# Reading a nanobody interface, one side chain at a time

Our target was a peptidoglycan binding-like domain-containing protein from Streptococcus pneumoniae: MVDRARMLLVQHFLHAFGILHNAPDGSWGPISINACKFYQAHNNLQQTGLPDEATFVSIVNKSFLAGSR

We began with this nanobody: EVQLVESGGGLVQPGGSLRLSCAASGRTSSIFAVGWFRQAPGKGRELVASILWKQGLTYYPDSVEGRFTISRDNAKRMVYLQMNSLRAEDTAVYYCAAVTLVGVRGGYSYWGQGTQVTVSS

Backbone model:
Amino acid sequence: MVDRARMLLVQHFLHAFGILHNAPDGSWGPISINACKFYQAHNNLQQTGLPDEATFVSIVNKSFLAGSR
Amino acid sequence: EVQLVESGGGLVQPGGSLRLSCAASGRTSSIFAVGWFRQAPGKGRELVASILWKQGLTYYPDSVEGRFTISRDNAKRMVYLQMNSLRAEDTAVYYCAAVTLVGVRGGYSYWGQGTQVTVSS
């Protein structure tokens, strides 16, 4: 289980990606679950809807590595 | 548009500490997040810490949790990685990277040249 700060961290990335439409607030309700599942589905992750370790690593790596040359 | 320069690498004994610095220049106001990555010989690049530039929120993988601390000083355009309780497996080239926001798909990333950290007796 992750704490509120880590939930907020993931929400900021998903919001920056345009997947989470509501402002990050640290609450992991249906909107955050759905945004997380959308990310997971498109990145070949288990669709848990939770900001688990694999999802955190994928999100951060995608942010830094996608625009790299 | 953003340039990054790492410093602070070197040779340290197991159990020791080292502080890496990353100086950012250019359009640093566009930075969304900064991360430290490491790459050991024959391995891929691995994230070891990240921080949201504006919010100050941090992330660490389990392998370094409790030993590494990322921080930033937005006024000085600096990001730091404090590495404590160093182990031989921490030996790698460490890279500072920044992500800027462009549109809805994230943004461009910028990378420093890397700084070597060697943990050996």

The site was largely helical. Along one stretch of the target, Leu8, Leu9, His12, Phe13 and Ala16 met the nanobody's CDR1 and CDR2, with CDR3 also reaching Ala16. Along another, target Glu53 and Phe56 met CDR2, while Val60 and Phe64 met the framework, and Phe64 also lay against CDR3.

Numbering runs sequentially along each chain, without an antibody scheme. Each candidate was built on, and compared with, the best design so far, which I'll call the baseline. All the structures and outcomes here are model predictions, and none was checked by experiment.

## CDR3 and CDR1 around the target's Phe64

Let's start in CDR3 with S109A, which left predicted binding essentially unchanged. Ser109 had hydrogen-bonded to the target backbone at Phe64 and Ser68. Alanine gave up those bonds but still packed against Phe64 and made a backbone hydrogen bond with Gly67, so the hydroxyl seemed dispensable. We kept serine.

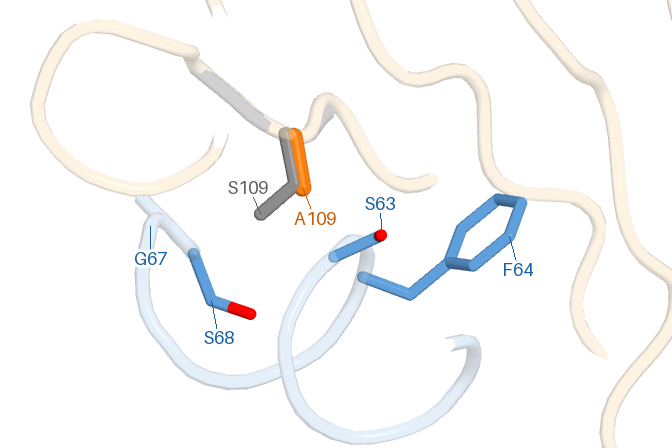
S109A near Phe64, Gly67 and Ser68, with the old side chain in gray, the new one in orange and target residues in blue. Only one of the repeated predictions is pictured each time, with dashes for its possible hydrogen bonds; the discussion ignores those that don't recur across predictions.

A98D, in the same loop, was predicted to weaken binding sharply. Ala98 had only grazed target Phe64, and with aspartate the complex could not be modelled with confidence. Perhaps a charge was hard to accommodate in this sheltered spot.

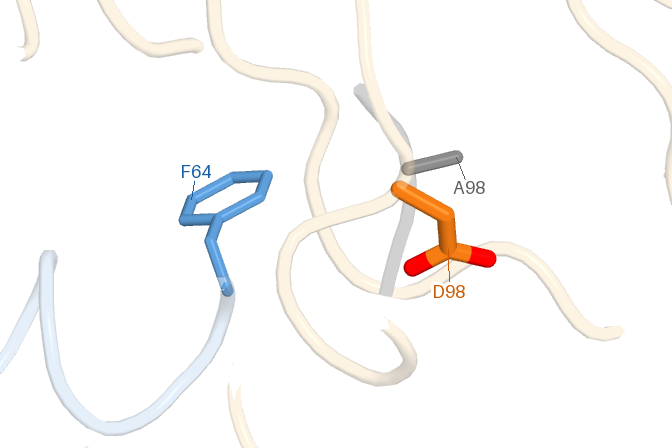
A98D laid onto the earlier pose, beside target Phe64.

Combining A33L in CDR1 with L101N and G106P in CDR3 gave a predicted loss. Leu101 had packed on target Ala16, while Ala33 had brushed Phe13 and Phe64, and Gly106 had brushed Phe17. No reliable pose emerged, and we cannot single out one mutation.

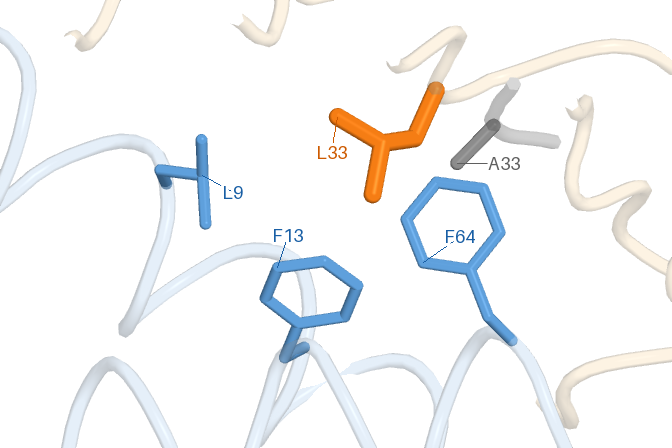
A33L with target Leu9, Phe13 and Phe64.

## CDR2 and CDR3 at either end of the site

Y59D, in CDR2, was predicted to boost binding. Tyr59 had packed on target Leu9 and Phe56 and hydrogen-bonded to Glu53. Aspartate kept the Phe56 contact and formed a salt bridge with target Arg6, which also gained a hydrogen bond from the backbone of nanobody Tyr60. Pairing opposite charges plausibly outweighed the loss of the ring. This became the baseline.

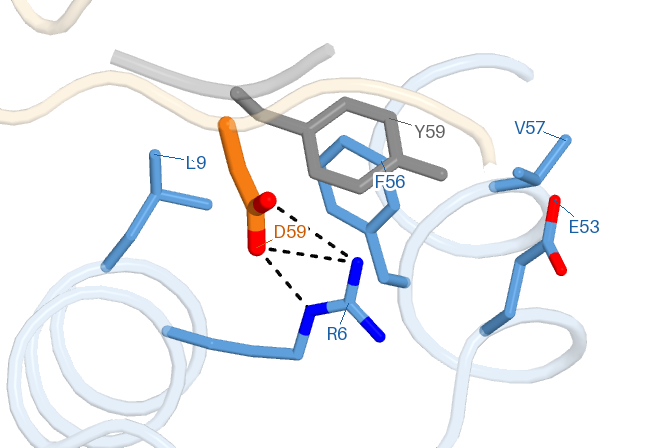
Y59D among target Arg6, Leu9, Glu53 and Phe56.

Back in CDR3, S109Y was computed to be strongly unfavorable. Serine had nestled against target Phe64 and bonded to its backbone, whereas tyrosine yielded no dependable pose. Since alanine had been tolerated, bulk was the likely problem.

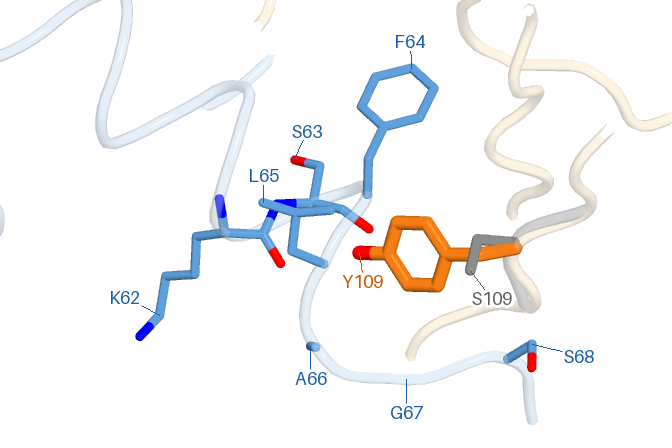
S109Y laid onto the earlier pose, beside the target stretch from Lys62 to Ser68.

With L57I in CDR2, predicted binding improved. Leucine had packed on target Leu8 and Leu9; isoleucine held both and also reached Ala5. Moving the branch closer to the backbone apparently suited this nonpolar helix face, and Ile57 joined the baseline.

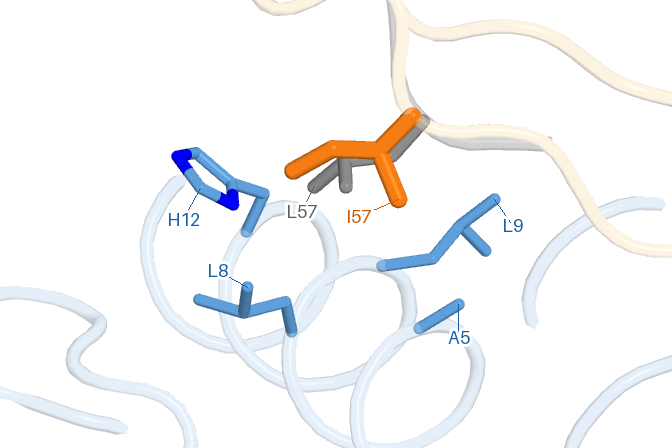
L57I facing target Ala5, Leu8, Leu9 and His12.

Nearby, L52D brought a large predicted loss. Leu52 had sat among target Leu9, His12 and Phe13, and the aspartate version had no trustworthy pose. Burying a carboxylate costs it its water, and this mostly greasy patch probably offered little in return.

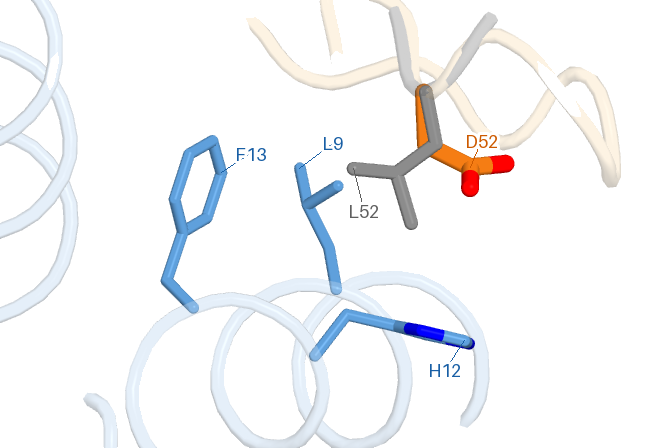
L52D with target Leu9, His12 and Phe13.

T58M made no real difference to predicted binding. Threonine and methionine alike only skimmed target Ala5 and Leu9, so the extra length found nothing new to hold. Threonine stayed.

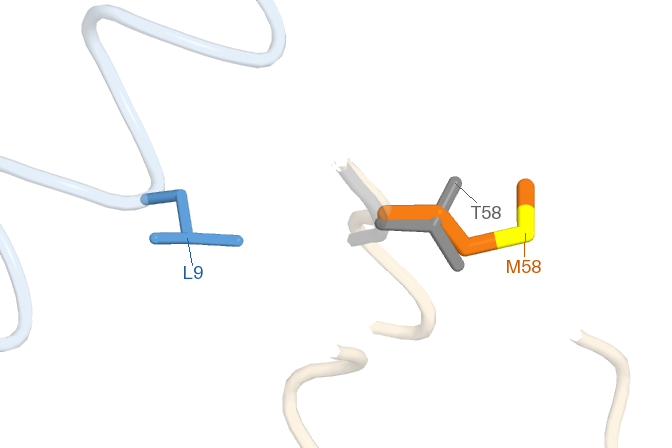
T58M near target Leu9.

V102W, in CDR3, was also computed to be about neutral. Valine had packed on target Ala16 and Phe17, while tryptophan made no lasting contact. That packing may have counted for little, and the baseline stood.

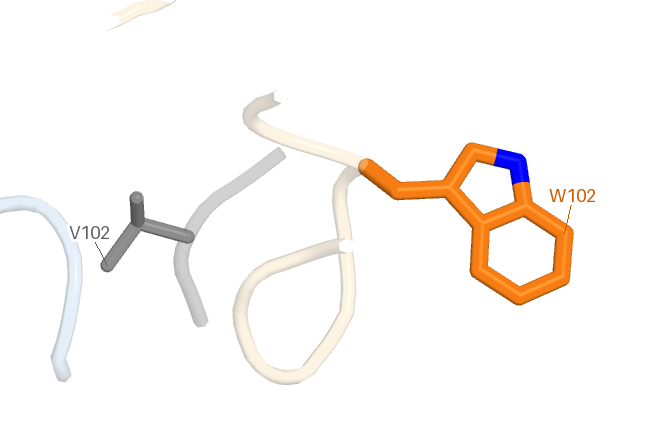
V102W with the old binder laid onto the new pose and no target residue near enough to draw.

## CDR2 along the target's first helix

Q55F was predicted to diminish binding. Gln55 had both packed against target His12 and hydrogen-bonded to it. Phenylalanine could only pack, which suggests that the polar interaction mattered.

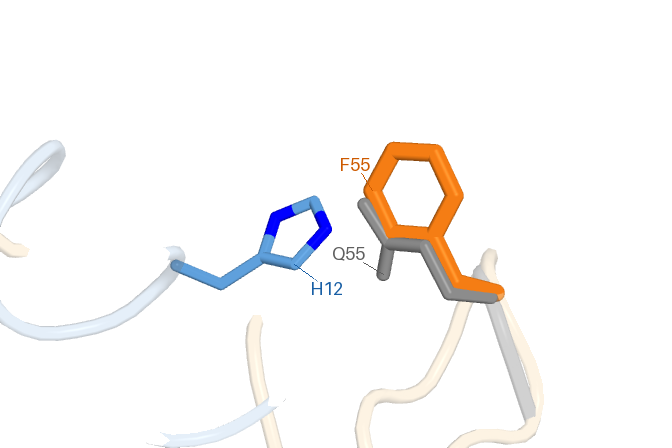
Q55F beside target His12.

I57T likewise reduced predicted binding. Threonine branches like isoleucine but is shorter and polar. It kept target Ala5 and let go of Leu8 and Leu9, so branching alone did not seem sufficient.

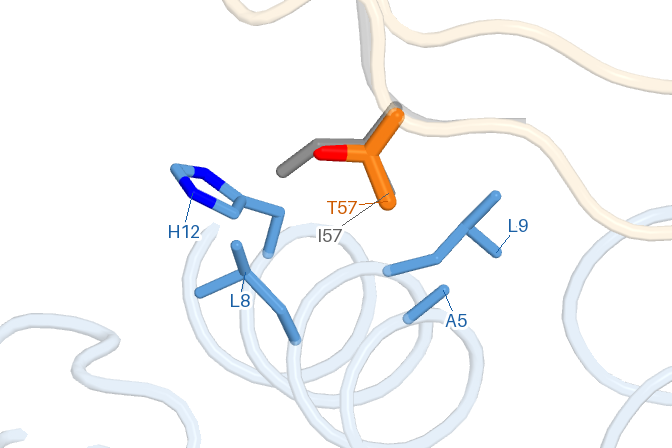
I57T facing target Ala5, Leu8, Leu9 and His12.

Restoring tyrosine with D59Y was computed to be highly unfavorable. The ring packed on target Arg6, Leu9 and Phe56 and hydrogen-bonded to Arg6 and Glu53. That sounds generous, but the salt bridge vanished, as did backbone hydrogen bonds from nanobody Tyr60 and Asp62. Aspartate was preferred even with the target's negative Asp3 close by.

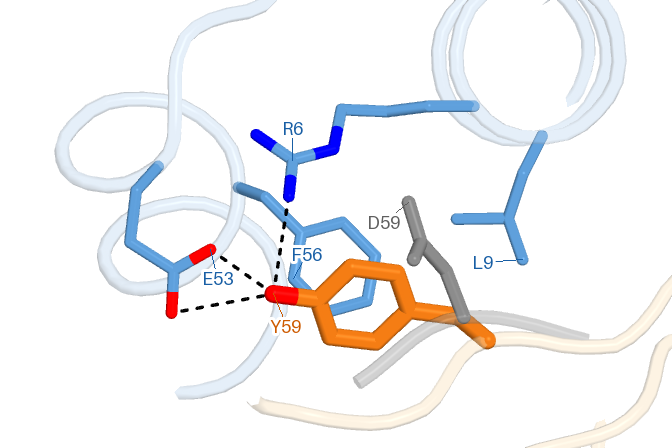
D59Y among target Arg6, Leu9, Glu53 and Phe56.

## CDR3 and the target's Phe64, Ala16 and Phe17

A97R, at the base of CDR3, was predicted to weaken binding greatly. Alanine had packed directly against target Phe64, and arginine left the pose uncertain. There was probably no room for a long, charged side chain.

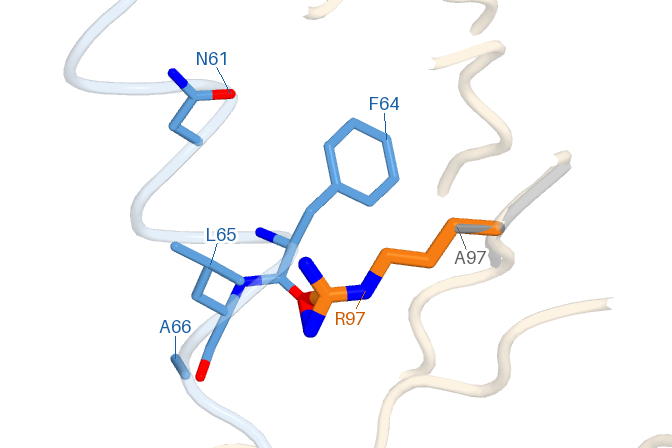
A97R near target Asn61, Phe64, Leu65 and Ala66.

V104I gave a predicted gain. Valine had scarcely reached target Ala16 and Phe17, but isoleucine, one carbon larger, packed on Phe17. Framework Phe37 also picked up target Leu65. Closer nonpolar packing was a plausible explanation, and we carried Ile104 forward.

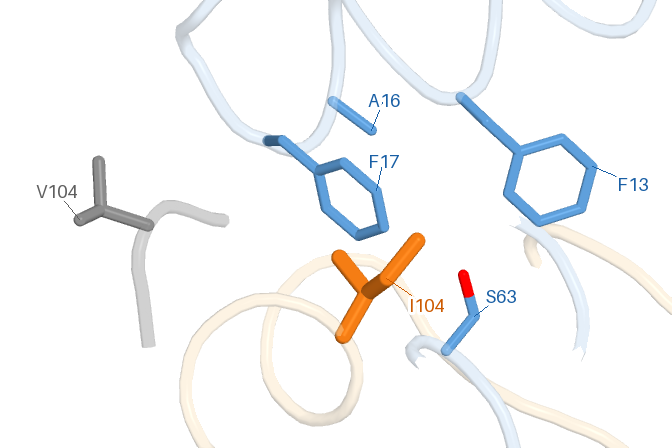
V104I near target Phe13, Ala16 and Phe17, with the old binder laid onto the new pose.

The next candidate joined Q55E and T58A in CDR2 with G106I, and was predicted to strengthen binding. Glu55 preserved the hydrogen bond and packing with target His12, and Ala58 stayed marginal. Where glycine had made no stable contact, Ile106 packed on target Ala16 and Phe17 and formed a backbone hydrogen bond with Ala16.

Elsewhere, nanobody Ser50, Arg105 and Ser109 gained contacts with target Val60, Gly18 and Ala66, respectively, while some packing slipped away, including Ile57's on Leu9. It is tempting to credit Ile106, but no candidate isolated it. All three mutations entered the baseline.

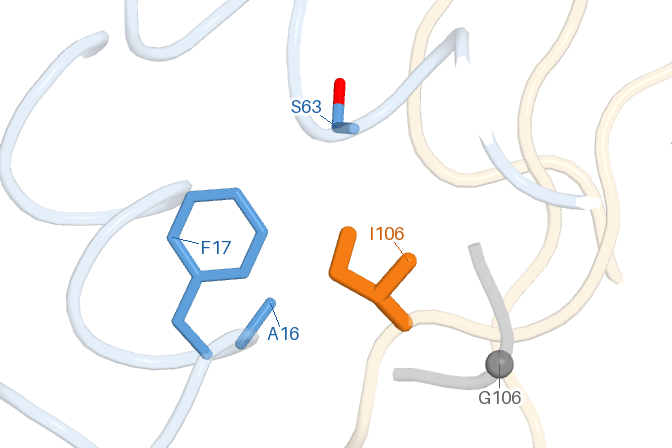
G106I near target Ala16, Phe17 and Ser63, with the old binder laid onto the new pose.

## The CDR2 and CDR3 flanks

On this baseline, D59Y again reduced predicted binding. Tyrosine packed on target Asp3, Ala5, Arg6 and Phe56 and hydrogen-bonded to Arg6, and nanobody Asp62 took up a salt bridge with that arginine. Those additions apparently did not replace the Asp59 bridge and the Tyr60 backbone bond, both of which were lost.

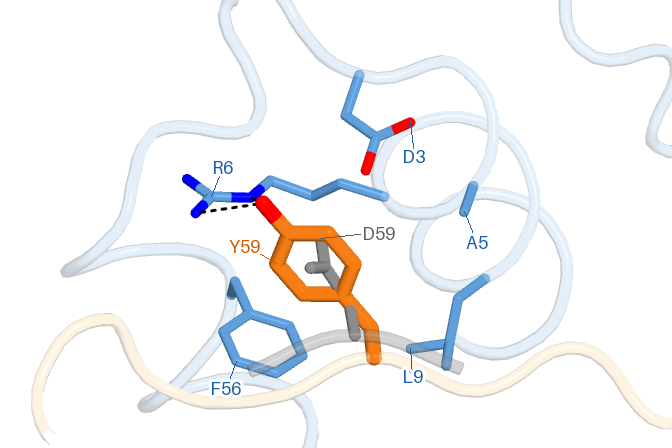
D59Y with target Asp3, Ala5, Arg6, Leu9 and Phe56.

Y108D, in CDR3, left predicted binding about where it was. Tyrosine had lightly touched target Gly67 and Arg69. Aspartate only grazed Gly67, forming no salt bridge with Arg69, and nanobody Ser109 lost its bond to target Ala66. A nearby opposite charge did not guarantee a pairing, and we retained tyrosine.

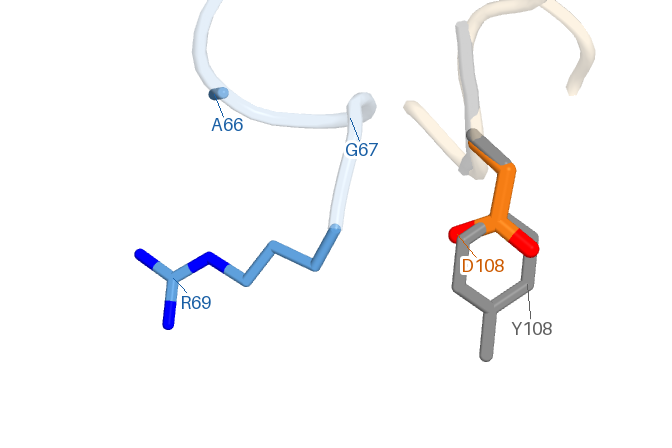
Y108D near target Ala66, Gly67 and Arg69.

Together, I57L, D59Y and I104T produced a large predicted loss. Leu57 traded target Ala5 for Leu9, and Tyr59 exchanged the Arg6 salt bridge for a hydrogen bond to Glu53. Position 104, by now only brushing target His15 and Ala16, stayed peripheral. The result fitted the earlier preferences at 57 and 59, though we cannot apportion it.

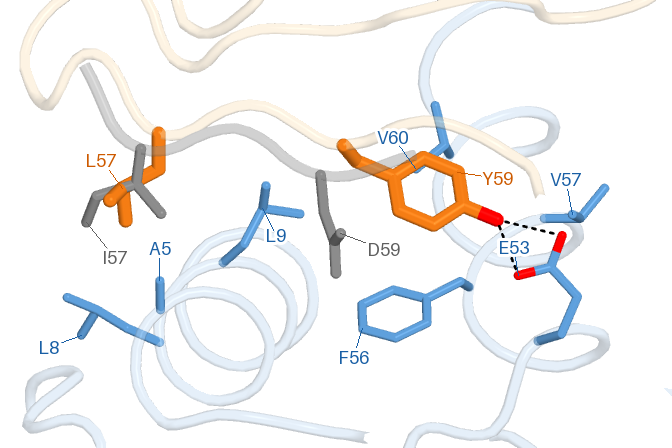
D59Y and I57L with target Ala5, Leu8, Leu9, Glu53 and Phe56.

L52P with A58M and G107N was predicted to diminish binding severely, and no convincing pose was found. Ala58 and Gly107 had hardly touched the target, whereas Leu52 had packed on its Leu9, His12 and Phe13. Proline would sacrifice that leucine and constrain the backbone, making it the natural suspect, although it was never tried alone.

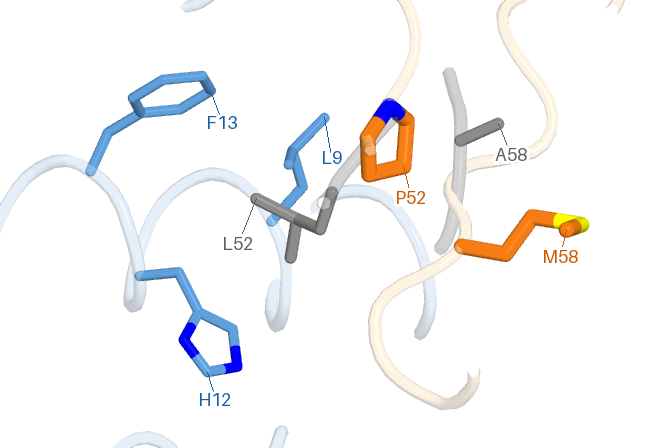
L52P and A58M with target Leu9, His12 and Phe13.

## What this target wants

The best design overall carried Q55E, L57I, T58A, Y59D, V104I and G106I. Its predicted binding was greatly improved over the start, and its interface was modelled with confidence.

Here is its sequence: EVQLVESGGGLVQPGGSLRLSCAASGRTSSIFAVGWFRQAPGKGRELVASILWKEGIADYPDSVEGRFTISRDNAKRMVYLQMNSLRAEDTAVYYCAAVTLVGIRIGYSYWGQGTQVTVSS

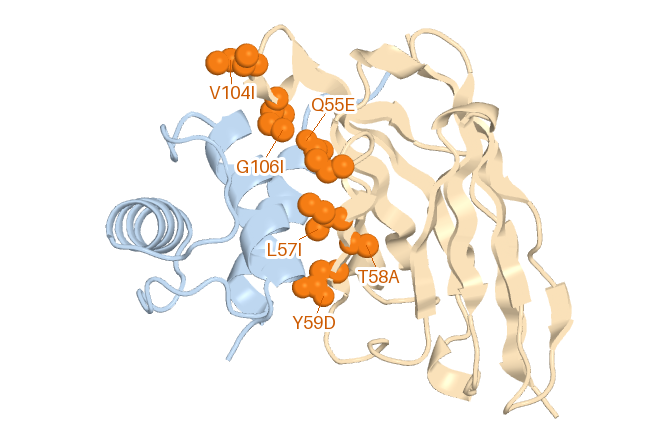
The final complex, with the target in pale blue, the binder in pale orange and side chains that differ from the start as orange spheres.

So what did the predictions favor? Along the target's first helix, they favored nonpolar packing from nanobody Leu52 and Ile57, with Phe32 alongside, and a polar partner for target His12, either glutamine or glutamate at 55. The most consistent preference was for Asp59, paired with target Arg6.

Around target Phe64, they favored small side chains, alanine at 97 and 98 and serine or alanine at 109, while nanobody Phe37, Val99 and Trp111 supplied packing and Leu47 covered target Phe56 and Val60. Near target Ala16 and Phe17, they leaned toward isoleucine in CDR3, although Ile104's contact faded and Ile106 was never assessed alone. Nanobody positions 58, 102 and 108 tolerated the single mutations tried.

The predictions argued against charge at 52, 97 or 98, bulk at 109, a short polar residue at 57, and swapping the polar partners at 55 and 59 for aromatic rings. On this surface, matching the local chemistry appeared to matter more than simply touching more of the target.